# Fitting a minibinder to a DUF4154 protein

Our target is a DUF4154 domain-containing protein from Hydrogenophaga, and the sequence here may be just one domain of it.

Target sequence: MFRSRVWHRLATGLLALSCWAVGTERAMAQQADEQSVKAGFIYNFIRFTQWVGVPDSENKRLLICATSDKPLSGQLGRLSGRTVGSRAIEVRNNVGTGDWSGCDVLFVAQSEADRLDSYLRSLGNAPVLTVGDFAGFTKAGGMIGLRMQDNRVKFDVNLTSAQRANLQLNSQMLKLAGEVLK

The site is mostly helical, with a hydrophobic surface bordered by charged side chains and a short stretch of strand. We approach it with a 91-residue minibinder.

Starting design: DEEEEDRKIIRFLLFFLLFLLPFFREDRERRGGSAAAAAAAIERARRIALRYLRGTQEDLRRRNPGNPERADRLYASARREIESAAAALSR

Predicted complex (target, then binder):
């Protein structure tokens, strides 16, 4: 009798802990998958962008700067050491509004959306590919905006902003984009 | 001309999606996962890729409601490439 009641309590507690652990692990895996998809899209955007006027032979590095969004920064870090042309990707995290010096790509996370104007003013027309993952990014002057629609990553492009920064985006990539602001 | 544009859209999307398969597998292997965990990661990437391809198929069907079979043929061809790539990575 007593051993049976203790067993039921222990079994119930183990099942409850198992359900919570499984639910937590699945939620973390889903978020990691979404961030991996975003990182993969960013890698491909870089591969299909030309930084016009910068000789490839003089630029051995492609520096991706990410803002303070911890979940994506880990997935972007997985791009380190991959190459685009002759340039090796390096990733720098926790970049603030004035800390973009030397960046070739600036990723502005949704958590930094209220500072977007500060990032863009600081950049001016510098040849930095700006990527964001929140609504309104391209309308505010960012270059490539990732968004979710029907459980898919889609992207919009502000072509005028990219042209002002002397960046050339691949014409076939633009056909895959949703909205292209000119 | 419309069919060529649709084919280009699908081909470019396929380029993005095929990258995800080894990218997911590498992440799982880097974290010390088993062969079964690596296979599960490939399967997740395959499902994600096919969901994106299906969504684009639906977009293309809406662009040409009189000939939805064109989008369906492009989808089927691209799906086979994703399946083949996933199978190759699982060996």
């Amino acid at each position: 009798m007593f051993r049976s009641r203790v067993w039921h309590r222990l079994a119930t507690g183990l099942l409850a802990l198992s359900c919570w652990a499984v639910g937590t692990e699945r939620a973390m895996a889903q978020q990691a998958d979404e961030q991996s998809v975003k990182a993969g899209f960013i890698y491909n955007f870089i591969r299909f962008t030309q930084w016009v006027g910068v000789p490839d032979s003089e630029n051995k590095r492609l520096l991706i700067c990410a803002t303070s969004d911890k979940p994506l920064s880990g997935q972007l870090g997985r791009l380190s050491g991959r190459t685009v042309g002759s340039r090796a990707i390096e990733v720098r995290n926790n970049v603030g509004t004035g800390d973009w010096s030397g960046c070739d790509v600036l990723f502005v996370a949704q958590s930094e959306a209220d500072r977007l104007d500060s990032y863009l003013r600081s950049l001016g027309n510098a040849p930095v590919l700006t990527v964001g993952d929140f609504a309104g990014f391209t309308k505010a002057g960012g270059m490539i905006g990732l968004r979710m629609q029907d459980n898919r990553v889609k992207f919009d492009v502000n072509l005028t902003s990219a042209q002002r920064a002397n960046l050339q985006l691949n014409s076939q990539m633009l056909k895959l984009a949703g909205e292209v602001l000119k | 001309d419309e069919e060529e544009e649709d084919r280009k859209i699908i081909r470019f999307l396929l380029f993005f999606l095929l990258f995800l398969l080894p990218f997911f597998r590498e992440d799982r292997e880097r974290r010390g996962g088993s062969a079964a965990a690596a296979a599960a990661a490939i399967e997740r990437a395959r499902r994600i890729a096919l969901r994106y391809l299906r969504g684009t198929q639906e977009d293309l069907r809406r662009r040409n409601p009189g000939n939805p079979e064109r989008a369906d043929r492009l989808y089927a061809s691209a799906r086979r490439e994703i399946e083949s790539a996933a199978a190759a990575l699982s060996r």

The binder's helix 1 lays a row of phenylalanines and leucines across the site, while helix 2 reaches the target's D33 and the strand around V153. Every structure and effect here comes from computation, and none from an experiment. We compare each mutant with the template, meaning the best design so far.

## Helix 1 against the helical face

We begin with F19→L, in helix 1, where the phenylalanine rests against the target's G40, Y43 and R82. The predicted interaction keeps about the strength of the template, which stays as it is. Leucine retains only Y43, and the binder's F23 loses its hold on the target's R78. The contacts don't explain why these losses cost so little.

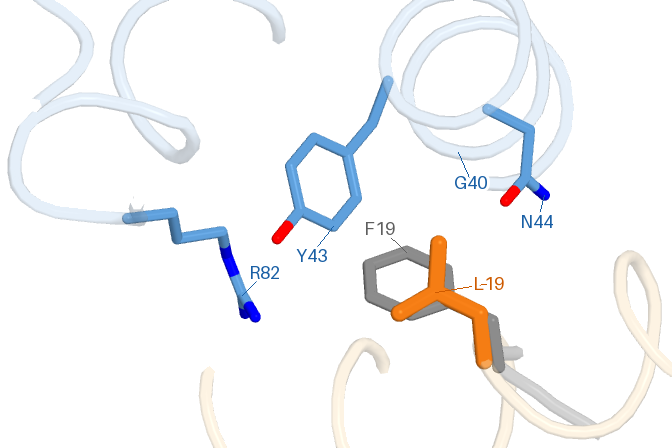
F19→L beside the target's G40, Y43, N44 and R82, with the old side chain gray, the new one orange and target residues blue. Only one of the repeated predictions is pictured each time, with dashes for its possible hydrogen bonds; the discussion ignores those that don't recur across predictions.

Next is F24→Y, further along the helix, at a ring that covers the target's D33, S36 and V37. Swapped into the template, it impairs predicted binding. Tyrosine touches and hydrogen-bonds to S36 but gives up D33 and V37. The added hydroxyl probably draws the ring out of a snug position.

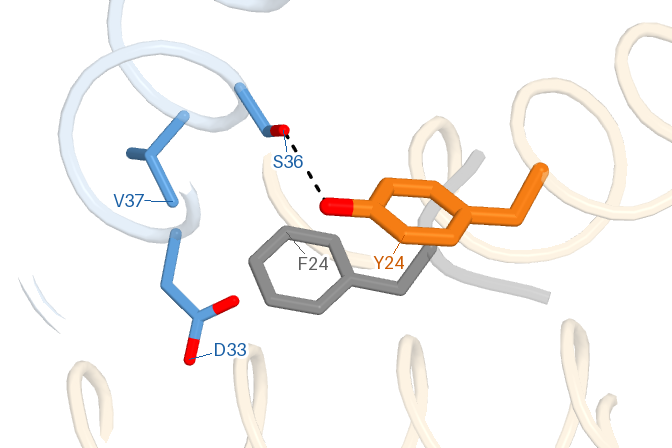
F24→Y with the target's D33, S36 and V37.

L20→V shortens a helix 1 side chain that sits against the target's V37. For predicted binding, this is highly detrimental. Valine only grazes V37, so the likely trouble is reach: one carbon fewer leaves a gap between hydrophobic surfaces.

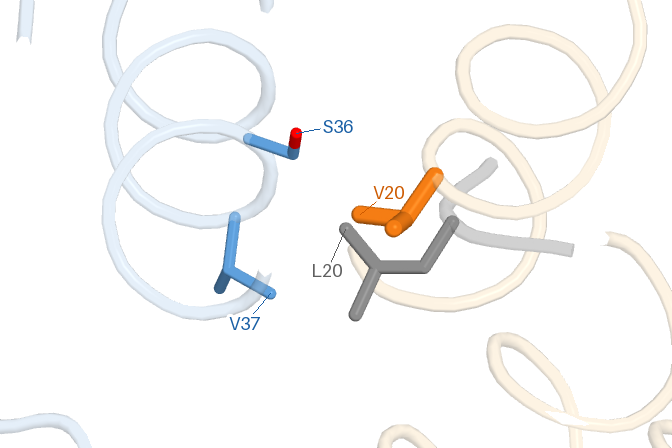
L20→V with the target's S36 and V37.

F24→E puts an acid in place of the ring over the target's D33, S36 and V37. In the model, it seems to diminish affinity. Glutamate forms a salt bridge with the target's R78 but abandons all three original partners, and the binder's L20 comes off V37 too. The ion pair apparently cannot repay the lost packing.

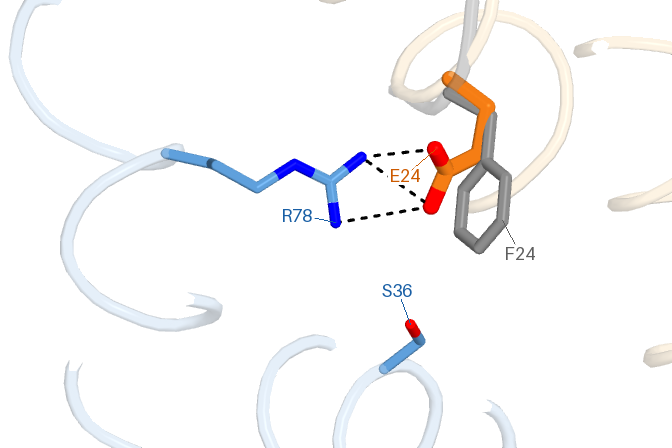
F24→E with the target's S36 and R78, the old binder laid onto the new pose.

Now take the opposite charge, F24→R, again replacing the ring on the target's D33, S36 and V37. According to the prediction, the binder becomes much worse at holding the target. Arginine finds no stable partner and the binder shifts, with its F16 leaving the target's N44. Losing the ring may unsettle the whole helix. After these mutants, our template is still the starting design.

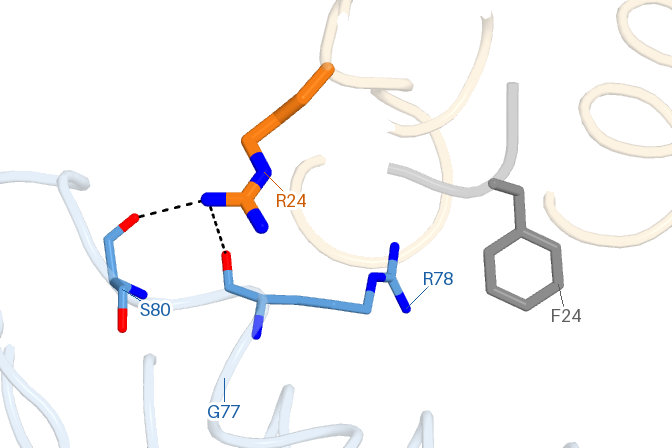
F24→R with the target's G77, R78 and S80, the old binder laid onto the new pose.

## Charged edges and the hydrophobic middle

D27→R reverses a charge on helix 1, where the aspartate lies against the target's R78 and forms a salt bridge with it. In silico, this should raise affinity, and the mutant becomes the template. Arginine makes a salt bridge to the target's D33 and a hydrogen bond to S36, while still leaning on R78. Its length probably lets it collect enough polar partners to outweigh having a like charge nearby.

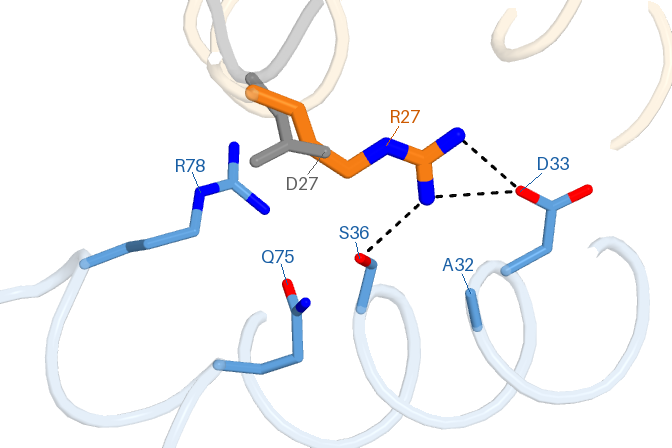
D27→R with the target's A32, D33, S36, Q75 and R78.

With R27 in place, L20→I changes the branching of the binder side chain that meets the target's V37. The modelled interaction is about as strong as the template's, and we keep leucine. Isoleucine holds the V37 contact. Since valine is also branched at its beta carbon and fares badly, size seems to matter more here than branching.

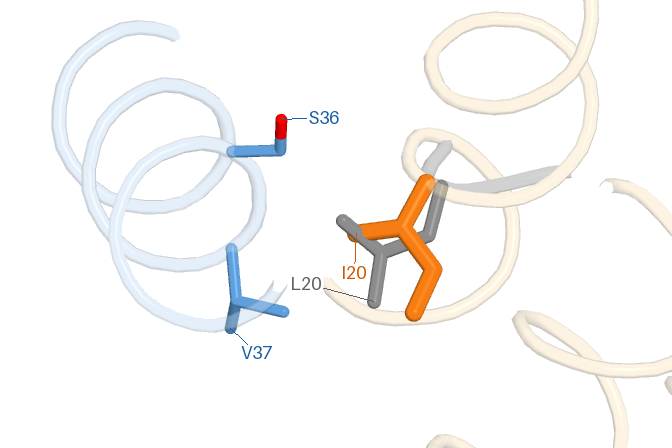
L20→I with the target's S36 and V37.

E5→D shortens an acid near the start of helix 1 that, in this template, touches the target's K175 and pairs with its charge. The swap hardly alters predicted binding, so glutamate stays. Aspartate keeps both the contact and the salt bridge, presumably because a flexible lysine can meet either acid.

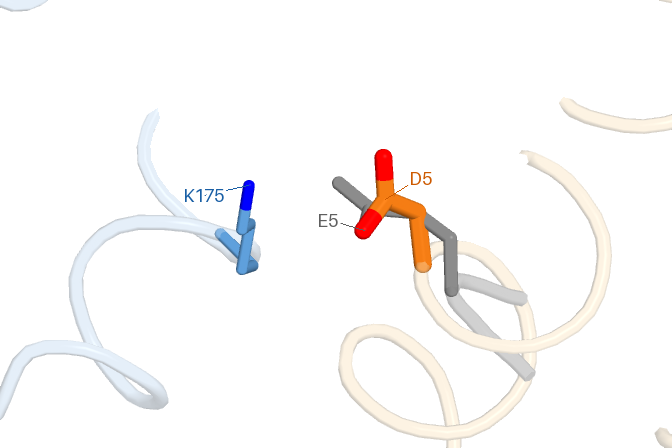
E5→D with the target's K175.

F24→I offers the target's D33, S36 and V37 an aliphatic side chain in place of the binder's ring. For computed binding, it is strongly detrimental. Isoleucine just brushes D33, S36 and R78, and misses V37. Hydrophobicity alone seems insufficient: like the other replacements, it fails to reproduce the way phenylalanine covers this patch.

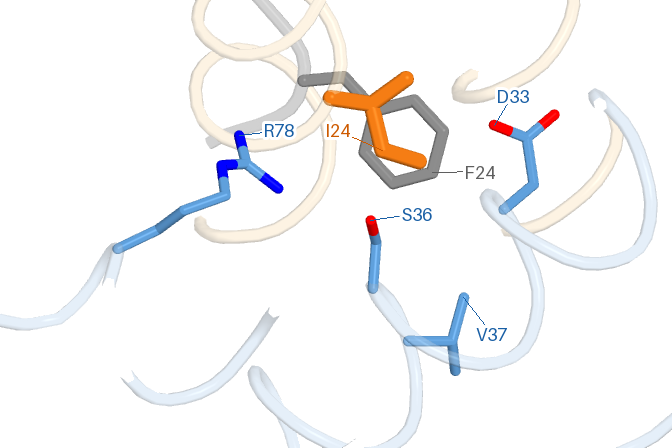
F24→I with the target's D33, S36, V37 and R78.

## Helix 2 and the neighbouring helix 1 contacts

On helix 2, Y52→F removes a hydroxyl. The tyrosine nestles among the target's V37, F41, R152 and V153, and hydrogen-bonds to the backbone of V153. The substitution seems to diminish predicted affinity sharply. Phenylalanine touches F41, V153 and F155, but the hydrogen bond is gone and the pose moves. The binder's L20 and F24 leave V37, and its R27 loses the salt bridge to D33. That hydroxyl may help fix the register of the whole interface.

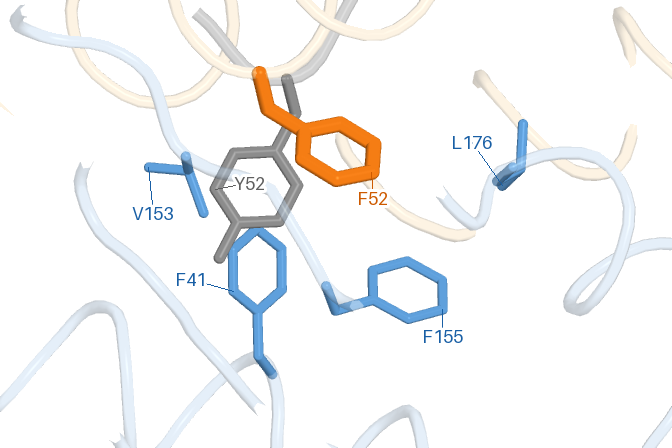
Y52→F with the target's F41, V153, F155 and L176, the old binder laid onto the new pose.

Y52→L replaces both the hydroxyl that bonds to the target's V153 and the ring that reaches V37 and F41. The prediction makes this binder far worse at holding the target. Leucine touches only R152 and V153. Both replacements lack the backbone hydrogen bond, a plausible common cause, and this one also covers less surface. We keep tyrosine.

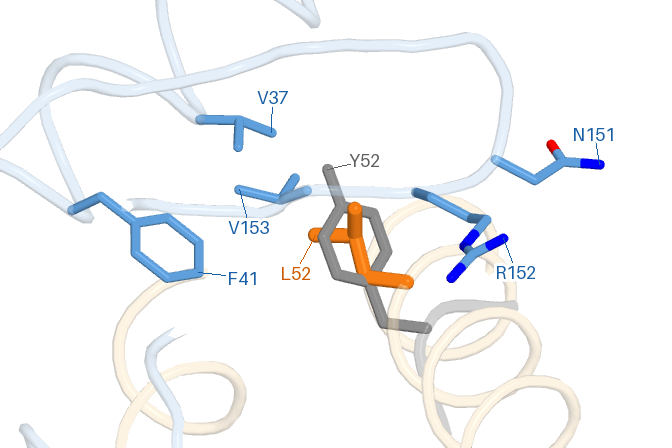
Y52→L with the target's V37, F41, N151, R152 and V153.

Back on helix 1, we revisit F24→R, now with R27 in the template and the ring still on the target's D33, S36 and V37. In silico, affinity should fall steeply. Arginine again makes no lasting contact, and the binder's F23 slips off S36. The same failure in both backgrounds suggests that the ring's packing is what goes missing.

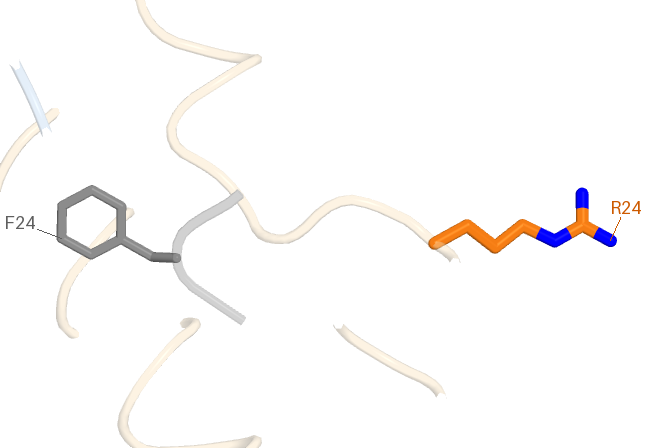
F24→R, the old binder laid onto the new pose, with no target residue near enough to be drawn.

R44→S trims a helix 2 arginine that forms a salt bridge with the target's D33. The predicted interaction roughly matches the template's, so arginine remains. Serine hydrogen-bonds to D33 instead. A small polar partner may suffice, perhaps because the binder's R27 already supplies a positive charge there.

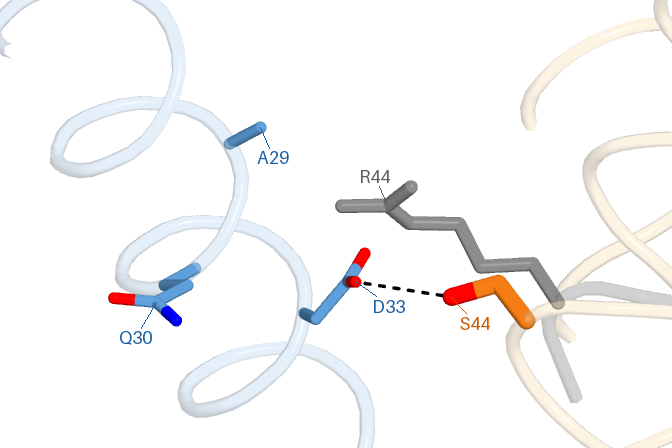
R44→S with the target's A29, Q30 and D33.

D59→N neutralizes a helix 2 aspartate that forms salt bridges with the target's R152 and K154. Placed in the template, it severely impairs modelled binding and is not retained. Asparagine holds neither residue steadily. The two side chains are almost the same size, so the negative charge is very likely what this basic patch needs.

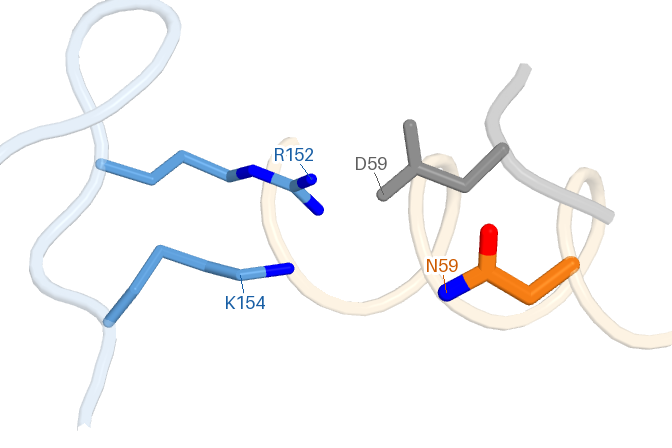
D59→N with the target's R152 and K154.

## Around the target's L176, D33 and K175

L13→A cuts back a helix 1 leucine that meets the target's L176. For predicted binding, the effect is very detrimental. Alanine still touches L176, and further along, the binder's F23 loses the target's L79. The contacts alone don't account for so large a drop, though a methyl group presumably fills much less of the space.

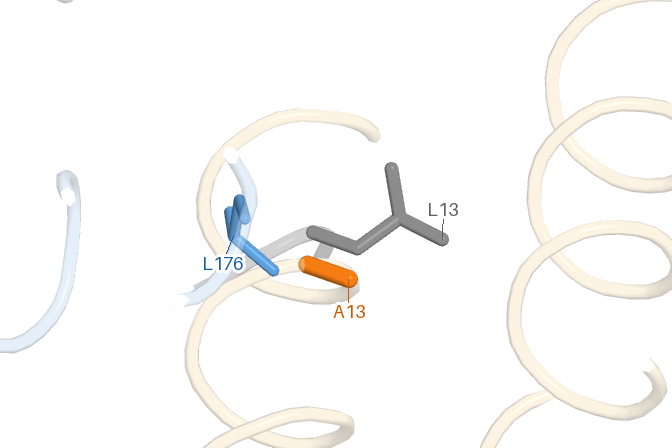
L13→A with the target's L176.

R44→Y puts an aromatic ring on helix 2, where arginine pairs with the target's D33. It seems to diminish computed affinity, and the template is unchanged. Tyrosine lies against D33 and hydrogen-bonds to it. Serine gives up the salt bridge without a clear penalty, so lost charge alone is a poor explanation. The rigid, bulky ring may simply suit this polar spot less well.

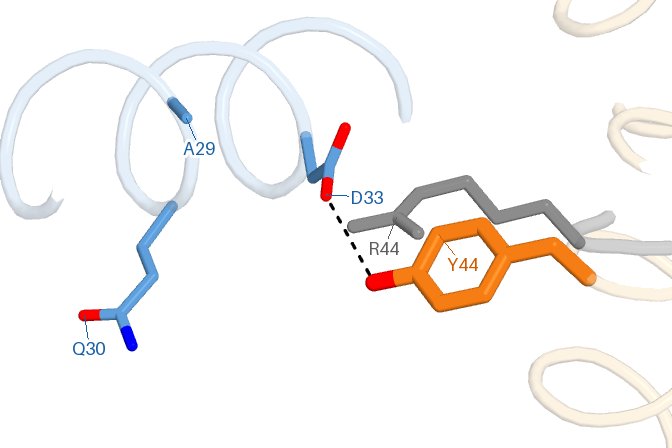
R44→Y with the target's A29, Q30 and D33.

F12→I replaces a helix 1 ring that contacts the target's F48, N170, Q172 and M173. According to the prediction, the binder becomes better at holding the target, and this is our new template. Isoleucine keeps F48 and Q172, releases N170 and M173, and picks up L176. A compact side chain probably fits more comfortably here. The L176 contact is unlikely to be the whole story, since F12 also makes it in several mutants that fare worse.

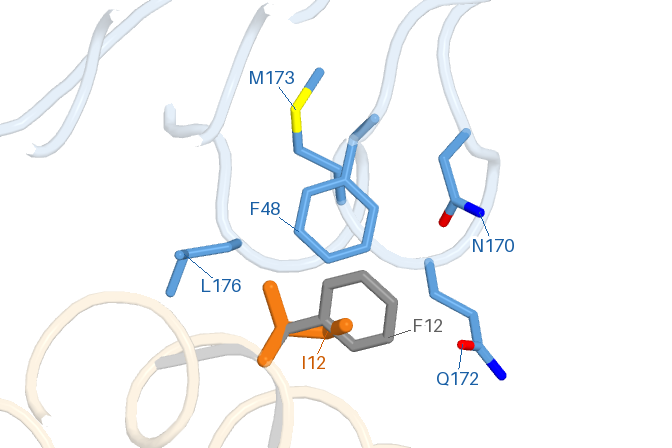
F12→I with the target's F48, N170, Q172, M173 and L176.

With I12 and R27 both present, we return to E5→D, at the binder glutamate that touches and pairs with the target's K175. In silico, affinity should be essentially unaltered, and glutamate stays. Aspartate again preserves the contact and the salt bridge, so either length of acid appears to serve.

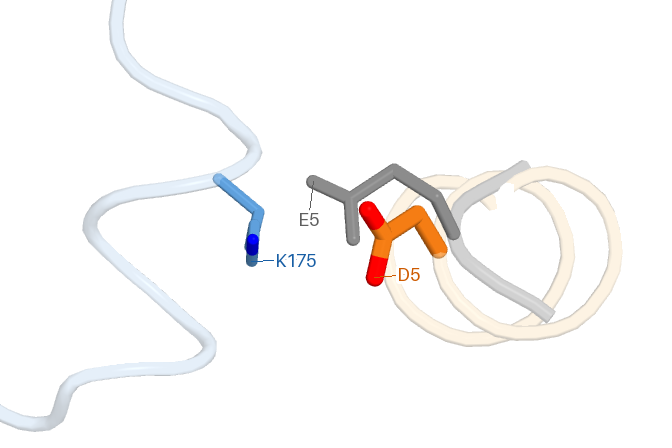
E5→D with the target's K175.

## The interface as a whole

The best design overall carries F12→I/D27→R. Its interface is modelled with confidence, and its predicted binding is far better than that of the starting design.

Final design: DEEEEDRKIIRILLFFLLFLLPFFRERRERRGGSAAAAAAAIERARRIALRYLRGTQEDLRRRNPGNPERADRLYASARREIESAAAALSR

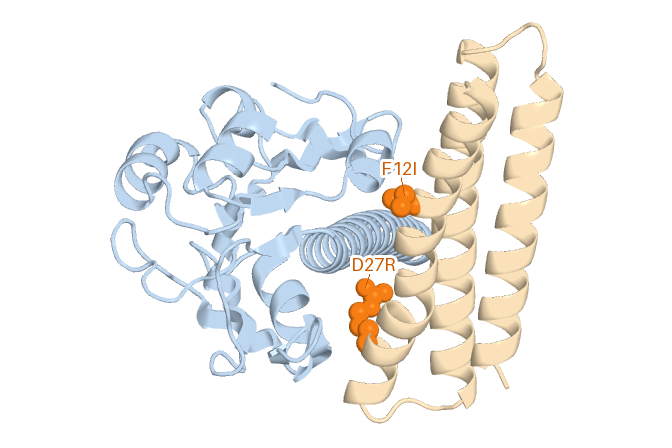
The whole final complex, with the target pale blue, the binder pale orange and the side chains that differ from the start as orange spheres.

So what does this target want? Along helix 1, the predictions favor hydrophobic side chains of well-matched size: isoleucine at binder position 12, leucine at 13, leucine or isoleucine at 20, and phenylalanine at 24. Position 19 accepts phenylalanine or leucine. The binder's F15, F16 and F23 also make up this face, but their substitution is untested.

Among the polar contacts, the predictions favor arginine at binder position 27, reaching the target's D33 and S36. On helix 2, they favor tyrosine at 52, bonded to the target's V153 backbone, and aspartate at 59, facing R152 and K154. There is more freedom at binder position 5, where either acid serves, and at 44, where arginine or serine does.

They argue against shrinking the binder's L13 or L20, replacing its F24 even with tyrosine, removing the hydroxyl of Y52, neutralizing D59, or putting tyrosine at 44. In these models, a new polar contact pays off when the hydrophobic packing beside it stays intact.